The target is an SCP domain-containing protein from Streptomyces, and the binder is a small designed protein of 64 residues.

Target sequence: MPNTVSSGRIRRKGRLVRSAGRSHRGGSSNRTTEEPGMSFDLINDARQHPEKYPPHGNAGGATMTACPAGFAQSPQLTDAANAHNAFLANHPKDWAVSGDNMHRGPSGKLVWEAGEPMDRAGYRSWRAENVAVGFTTAEQALRFWMQDDERFGWGHRNAILRSGTREAGFGHQAGGPWGHYWTLDMGTR

Starting binder, the first current lead: MEVRVYIDAKDSMIPREVFEAKIGKDVPLLLDDGRLVEGRILRVEDVNPQGDFEVVLDPKDDPR

Everything below, structures and effects alike, comes from computational prediction judged at the binding interface, not from measurement, and whether any of these designs binds in reality is unknown.

The first trial combined M13Y + K22M + L36W. With these three edits, the predicted hold of the binder on the target loosened greatly, and the lead stayed as it was. In the lead, the binder's Met13 sat in a loop, sharing a backbone-to-backbone hydrogen bond with the target's Val97 and resting against Gly99, Met102 and His103. Tyr13 lost that bond and met Asp100, Met102 and Phe152 instead, in a different overall pose. On the binder's helix, Lys22 had used its side chain to hydrogen-bond the backbone of the target's Pro177 while lying against Trp178. Met22 kept only Trp178, probably because its side chain has no comparable polar group to offer. Trp36, in a strand, kept Leu36's contact with the target's Lys93 and added Ala96. The trial cannot say which edit cost most.

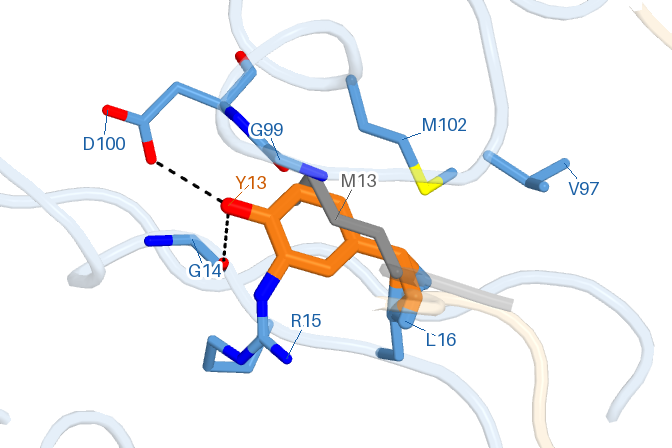
Close-up of M13Y, with the old side chain in gray, the new one in orange and target residues, among them Val97, Gly99, Asp100 and Met102, in blue. The close-ups each come from a single predicted structure, whose polar contacts are dashed; the text counts only contacts that most of the models share.

The second trial changed three neighbors in the binder's loop, S12N + M13I + I14L. Together they appeared to impair binding to the target severely in the model, and the lead was kept. Ser12 had made only slight contact with the target's Val97 and Phe152. Met13 held its backbone bond to Val97, and Ile14 was buried among Trp95, Val97, Met102, Val133 and Trp178. The edited binder could not be placed on the target with any confidence, so there are no new contacts to compare. All three replacements were fairly conservative in character, and the old contacts do not explain so large a loss.

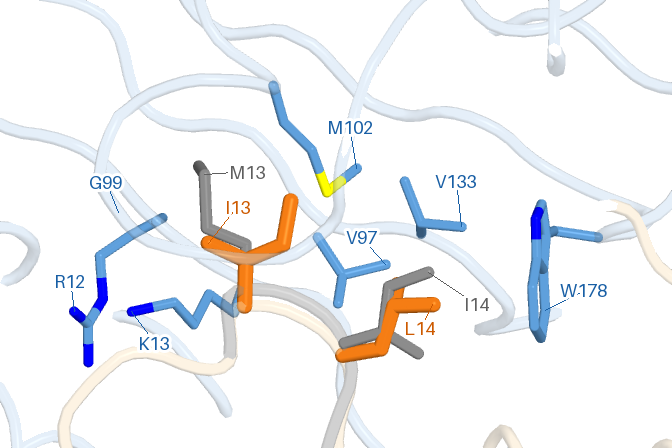
Close-up of M13I and I14L, laid onto the earlier design's pose, with the target's Val97, Gly99, Met102, Val133 and Trp178 among the residues drawn.

The third trial joined F19W + E20L on the helix to L36D in a strand. Scoring this set suggested far poorer binding to the target, so the lead did not change. Phe19 had lain against the target's Trp178, Glu20 had no lasting contact with the target, and Leu36 had rested on Lys93. No trustworthy placement came out for the edited binder. Asp36 would bring a negative charge toward the positive Lys93, which might have been expected to suit it, but any such benefit did not rescue the set. The contacts leave the cause open.

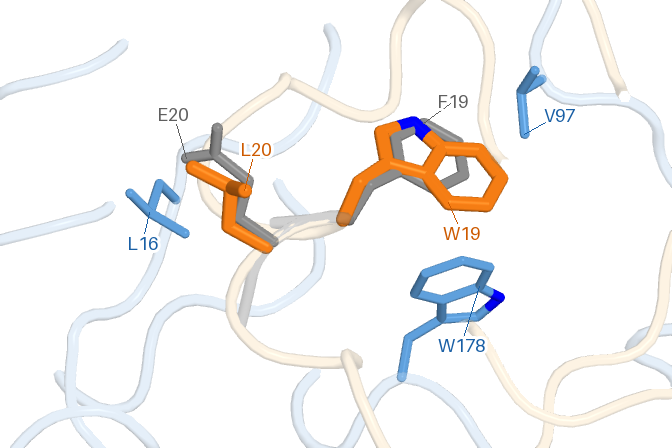
Close-up of F19W and E20L, laid onto the earlier design's pose, with the target's Leu16, Val97 and Trp178.

The next trial was I7T + K10V + V18T. With these edits, the hold of the binder on the target was predicted to loosen greatly, and the lead stood. Ile7, in the first strand, had brushed the target's Val97, while Lys10, in the loop, had lightly met Arg151 and Phe152. Val18, on the helix, had the firmer role, lying against Gly134 and Trp178. The variant's position on the target was too uncertain to read. Threonine is more polar than isoleucine or valine, so two apolar contacts may have been weakened, though the trial does not separate them from the change at Lys10.

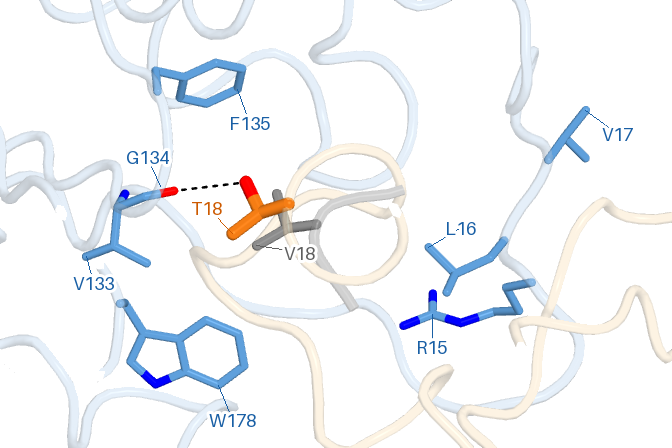
Close-up of V18T, with the target's Val133, Gly134, Phe135 and Trp178 among the residues drawn.

The fifth trial tested M13E + V18M + D32Q. The combination appeared to impair binding to the target badly, by prediction, and was not carried forward. Met13 and Val18 had the contacts already described, and Asp32, in a loop, had hydrogen-bonded the target's Ser98. Once more the binder found no dependable position. A charged glutamate is a poor match for the apolar side chain of Met102, which may have contributed, but the three edits cannot be told apart.

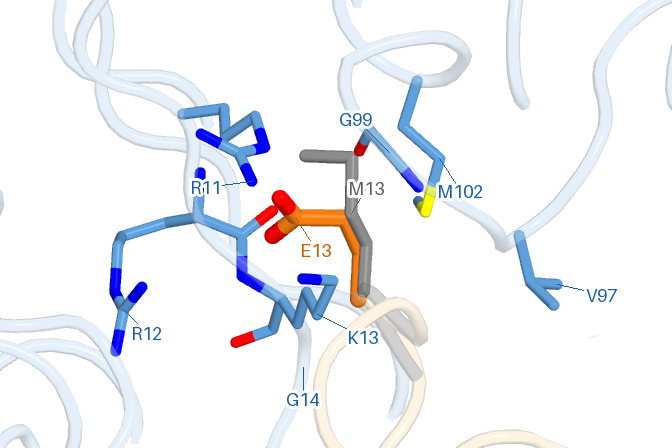
Close-up of M13E, laid onto the earlier design's pose, with the target's Val97, Gly99 and Met102 among the residues drawn.

The sixth trial made a single edit, M13V. Scoring M13V suggested far poorer binding to the target, and the lead was unchanged. Val13 preserved the backbone bond to the target's Val97 and touched Val97 and Met102, but it no longer reached Gly99 or His103. The pose shifted as well: the binder's Pro15 came away from Phe144, and Glu38 lost its packing against Lys93. Valine is shorter than methionine, which probably explains the reduced reach. The intact backbone bond was evidently not enough to keep the predicted interface strong.

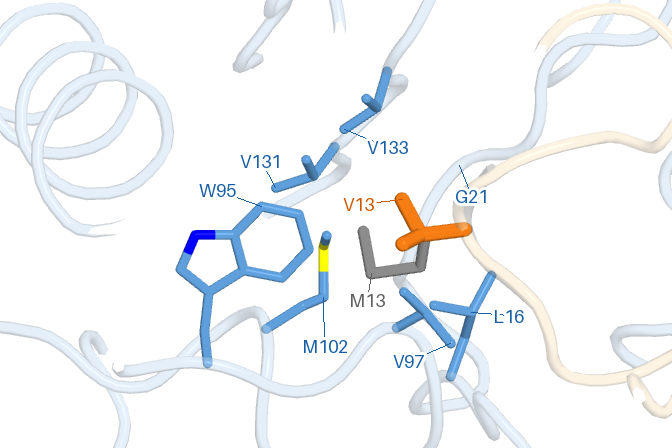
Close-up of M13V, with the old binder laid onto the new pose and the target's Trp95, Val97, Met102 and Val133 among the residues drawn.

The seventh trial took M13Y by itself. With M13Y, the hold of the binder on the target loosened plainly in the prediction, though less drastically than with M13V, and the lead remained in place. Here Tyr13 kept the backbone bond to the target's Val97 and every neighbor that Met13 had. It also gained a side-chain hydrogen bond to the backbone of Gly99 and a contact with Phe152. The pose shifted, and the binder's Glu38 lost its packing against Lys93. On local contacts alone Tyr13 looks richer than Met13, so the list does not account for the decline. It does show that a longer list of contacts need not mean a better interface.

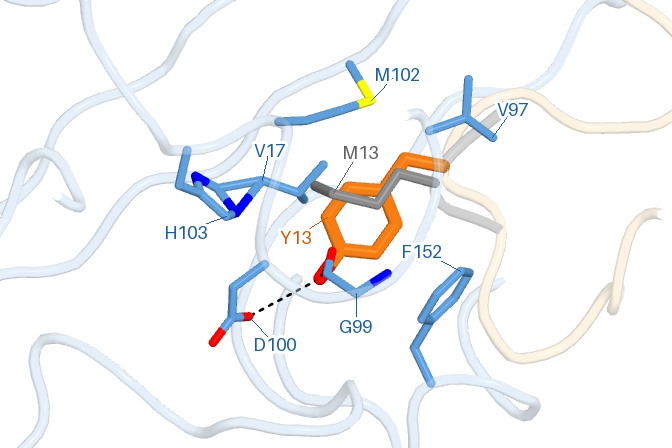
Close-up of M13Y as a single edit, with the target's Val97, Gly99, Met102, His103 and Phe152 among the residues drawn.

The eighth trial was K22R, on the helix. It appeared to improve binding to the target, a plain gain in the prediction, and K22R was carried forward into a new current lead. Arg22 did what Lys22 had done: its side chain hydrogen-bonded the backbone of the target's Pro177 and lay along Trp178. The pose shifted a little around it. Since the named contacts are the same, they do not explain the gain directly. One plausible inference is that arginine, with the same positive charge but a broader, flatter end group, suits the face of a tryptophan better.

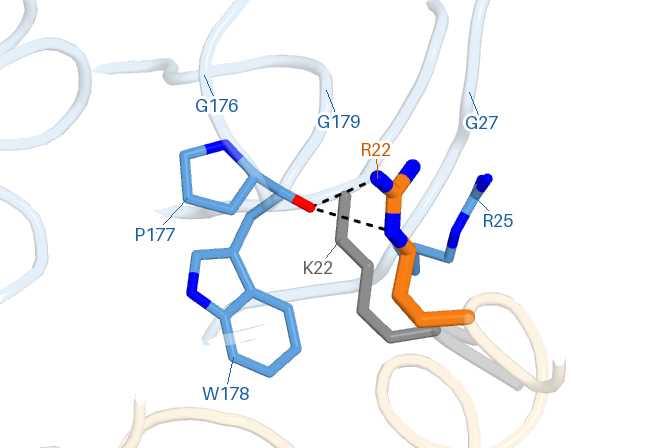
Close-up of K22R, with the target's Gly176, Pro177, Trp178 and Gly179 among the residues drawn.

The ninth trial, now on the lead carrying Arg22, was M13F. Scoring M13F suggested plainly poorer binding to the target, and the lead was retained. In this lead Met13 had its backbone bond to the target's Val97 and lay against Met102 and His103. Phe13 kept the bond and Met102 but lost His103. Nearby, the binder's Ile14 lost its contact with Met102, while Lys10 gained one with Arg151. Phenylalanine is apolar like methionine but bulkier and more rigid, so it may have fitted less easily beside Ile14.

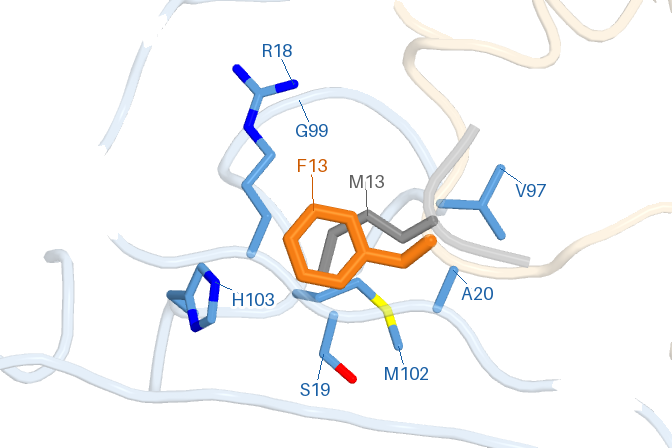
Close-up of M13F, with the target's Val97, Gly99, Met102 and His103 among the residues drawn.

The tenth trial was Y6F, in the first strand. With Y6F, the predicted hold of the binder on the target was essentially unchanged, and the lead was not replaced. Neither Tyr6 nor Phe6 had a lasting contact with the target, although the binder's Lys10 now rested against Arg151. The edit removes only a hydroxyl group, and that group had no steady partner on the target, which fits the neutral result.

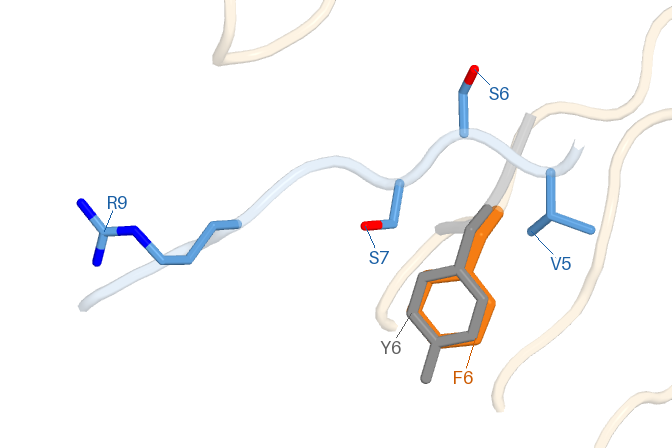
Close-up of Y6F, with the target's Val5, Ser6, Ser7 and Arg9.

The eleventh trial combined E17L + F19I on the helix with V27H in a strand. The set appeared to impair binding to the target severely, as modelled, and was set aside. Glu17 had no steady contact with the target, but Phe19 and Val27 both lay against Trp178. The new binder could not be positioned reliably. Isoleucine lacks phenylalanine's aromatic ring and histidine is more polar than valine, so the grip on Trp178 may have suffered from two sides. No variant here isolates either change.

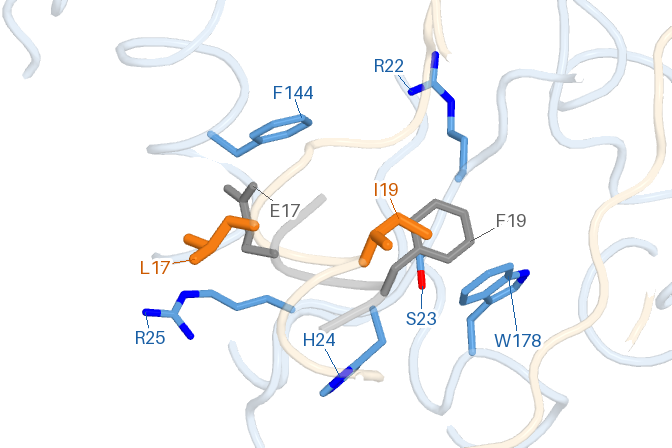
Close-up of E17L and F19I, with the target's Phe144 and Trp178 among the residues drawn.

The twelfth trial was K25S, in a strand. Scoring K25S suggested unchanged binding to the target, and the lead stayed the same. Lys25 had no lasting contact with the target and Ser25 had none either, though the pose shifted somewhat. Losing a positive charge here made no visible difference, presumably because the charge had no steady partner across the interface.

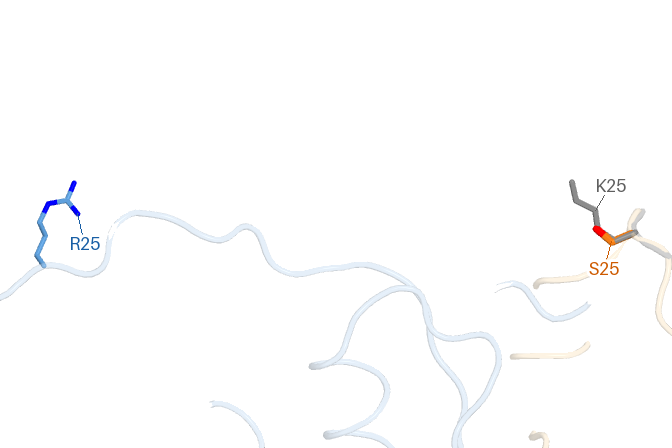
Close-up of K25S, with the target's Arg25.

The thirteenth trial was M13N + I14E + L30Y. With these edits, the hold of the binder on the target was predicted to loosen greatly, and the lead was kept. Ile14 had been surrounded by the target's Trp95, Val97, Met102 and Trp178, and Leu30, in a strand, had rested on Trp95 and Ala96. The edited binder had no reliable placement. Putting glutamate's charge among such largely apolar neighbors is a likely source of trouble, but the other two edits may have shared in it.

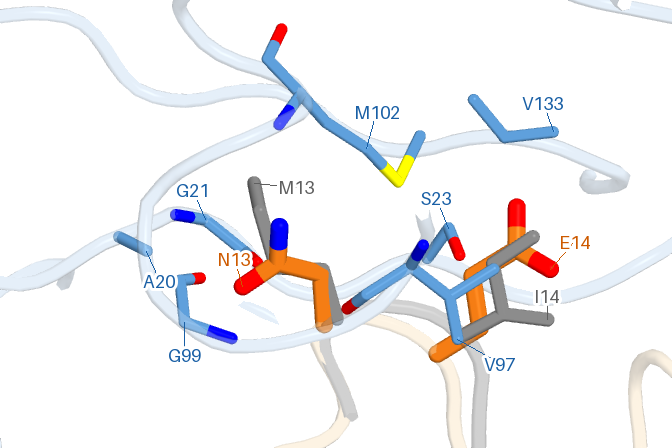
Close-up of M13N and I14E, laid onto the earlier design's pose, with the target's Val97, Gly99, Met102 and Val133 among the residues drawn.

The fourteenth trial was L30P alone. It appeared to impair binding to the target greatly, by prediction, and the lead stood. Pro30 lost both of Leu30's contacts, Trp95 and Ala96. The damage spread: the binder's Asp11 lost its contact with Ser98 and its hydrogen bonds to Gly99, while Met13 gained a contact with Phe152. Proline has no backbone hydrogen to give to a strand's hydrogen bonding, so the edit may have disturbed the binder's own fold as well as removing an apolar side chain.

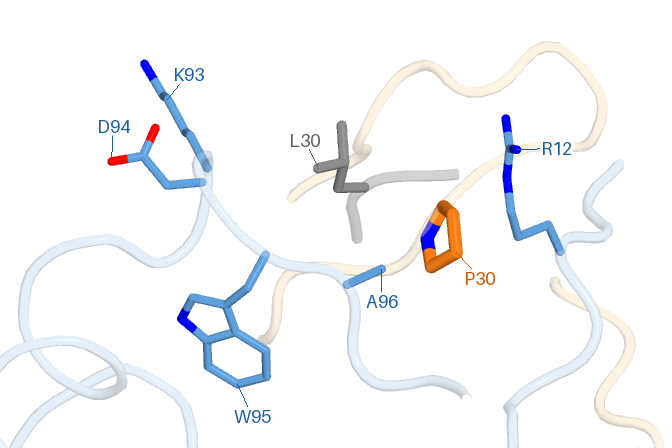
Close-up of L30P, with the target's Lys93, Asp94, Trp95 and Ala96 among the residues drawn.

The fifteenth trial was P15Y, in the loop just before the helix. Scoring P15Y suggested far poorer binding to the target, so the lead did not move. Pro15 had rested against the target's Phe144. With Tyr15 the binder no longer had a dependable position. Tyrosine could in principle pair its ring with that of Phe144, yet the prediction gave no sign of a benefit. Its greater bulk may simply not fit there.

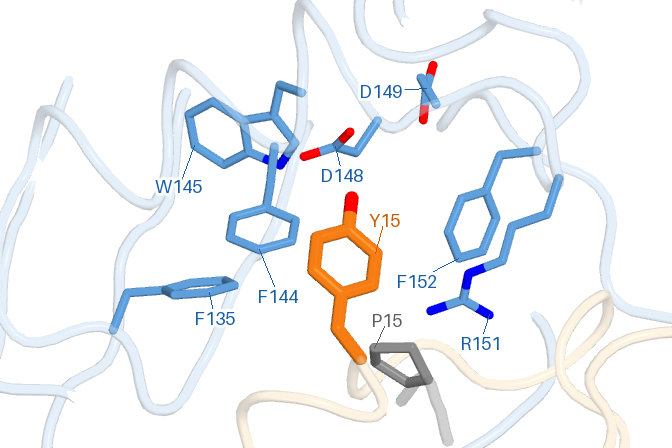
Close-up of P15Y, with the target's Phe135, Phe144, Trp145, Arg151 and Phe152 among the residues drawn.

The sixteenth trial was M13R. With M13R, the hold of the binder on the target loosened greatly in the prediction, and the lead was retained. Arg13 kept the backbone bond to the target's Val97 and the contact with Met102. It also added a side-chain hydrogen bond to the backbone of Gly99 and contacts with Leu16 and Phe152, but it lost His103. A positive charge set among apolar side chains may cost more than the new contacts return.

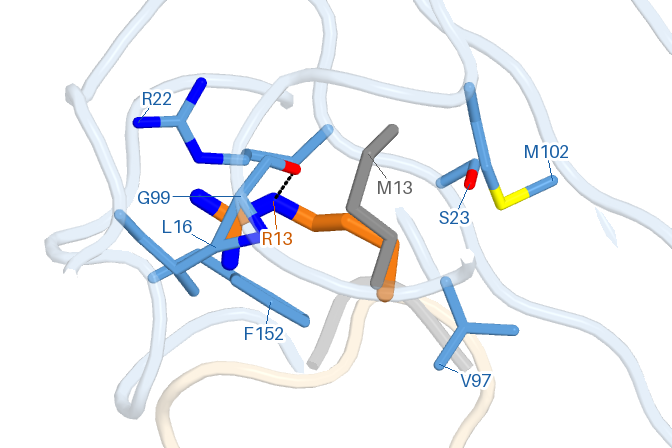
Close-up of M13R, with the target's Leu16, Val97, Gly99, Met102 and Phe152 among the residues drawn.

The seventeenth trial was A9Y + A21S + E54D. Together these edits appeared to improve binding to the target, again a plain predicted gain, and all three were carried forward. Ala9, in the loop, had hydrogen-bonded the target's Arg151 through its backbone. Tyr9 kept that bond and laid its side chain against Arg151 too. Ser21, on the helix, made a faint contact with Gly134 where Ala21 had none, and position 54 had no steady contact before or after. An aromatic ring beside arginine is a favorable pairing, so A9Y is a reasonable candidate for the gain, but no trial tested it alone.

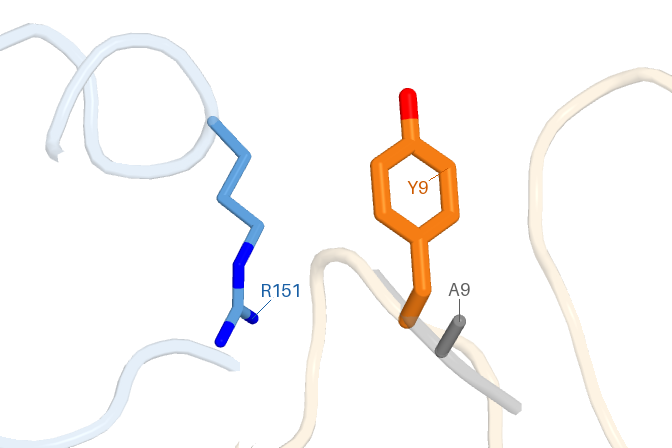
Close-up of A9Y, with the target's Arg151.

The best design overall is therefore the lead carrying A9Y + A21S + K22R + E54D. It is predicted to bind far better than the starting binder, with a confidently modelled interface.

Best design: MEVRVYIDYKDSMIPREVFESRIGKDVPLLLDDGRLVEGRILRVEDVNPQGDFDVVLDPKDDPR

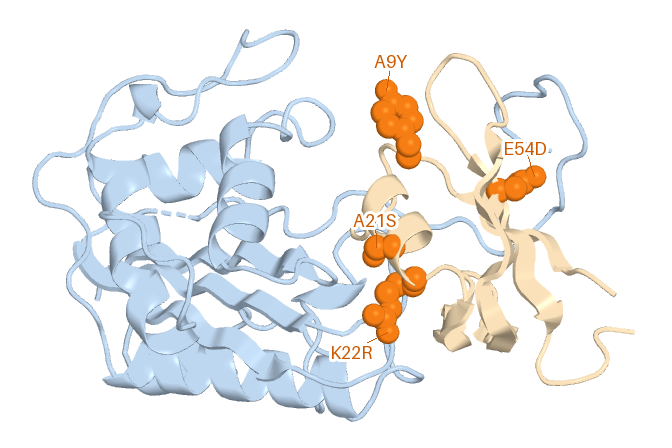
The whole complex of the best design, with the target in pale blue, the binder in pale orange and the side chains that differ from the start shown as orange spheres.

What the predictions favor on this target is a largely apolar center with a few well-placed polar contacts around it. The binder's loop from position 9 to 15 carries much of the interface. Position 13 favors methionine: valine, tyrosine, phenylalanine and arginine each did worse alone, even though all four kept the backbone bond to Val97. That bond is thus no guarantee of success. Isoleucine, glutamate and asparagine there also appeared only in failed combinations. Position 14 seems to want an apolar side chain among Trp95, Val97, Met102 and Trp178, and isoleucine is the safe choice, though its replacements were never tested alone. Position 15 favors proline over tyrosine against Phe144.

Trp178 is a broad surface that the binder meets with Val18, Phe19, Val27 and Leu29, and it is sensible to keep these apolar, although no single edit proved the need. Beside them, position 22 favors arginine over lysine, with a side chain that can both bond to Pro177's backbone and lie on Trp178. Position 30 needs leucine rather than proline against Trp95 and Ala96. At the edges, Tyr9 beside Arg151 looks promising but unproven on its own, while Asp32's bond to Ser98 and Glu38's salt bridge with Lys93 are worth preserving. Positions 6 and 25 tolerated the one edit each received. The changes to avoid are charge or added bulk at position 13, bulk at position 15, proline in the strand at position 30, and any trade of a well-fitted side chain for one that merely adds contacts.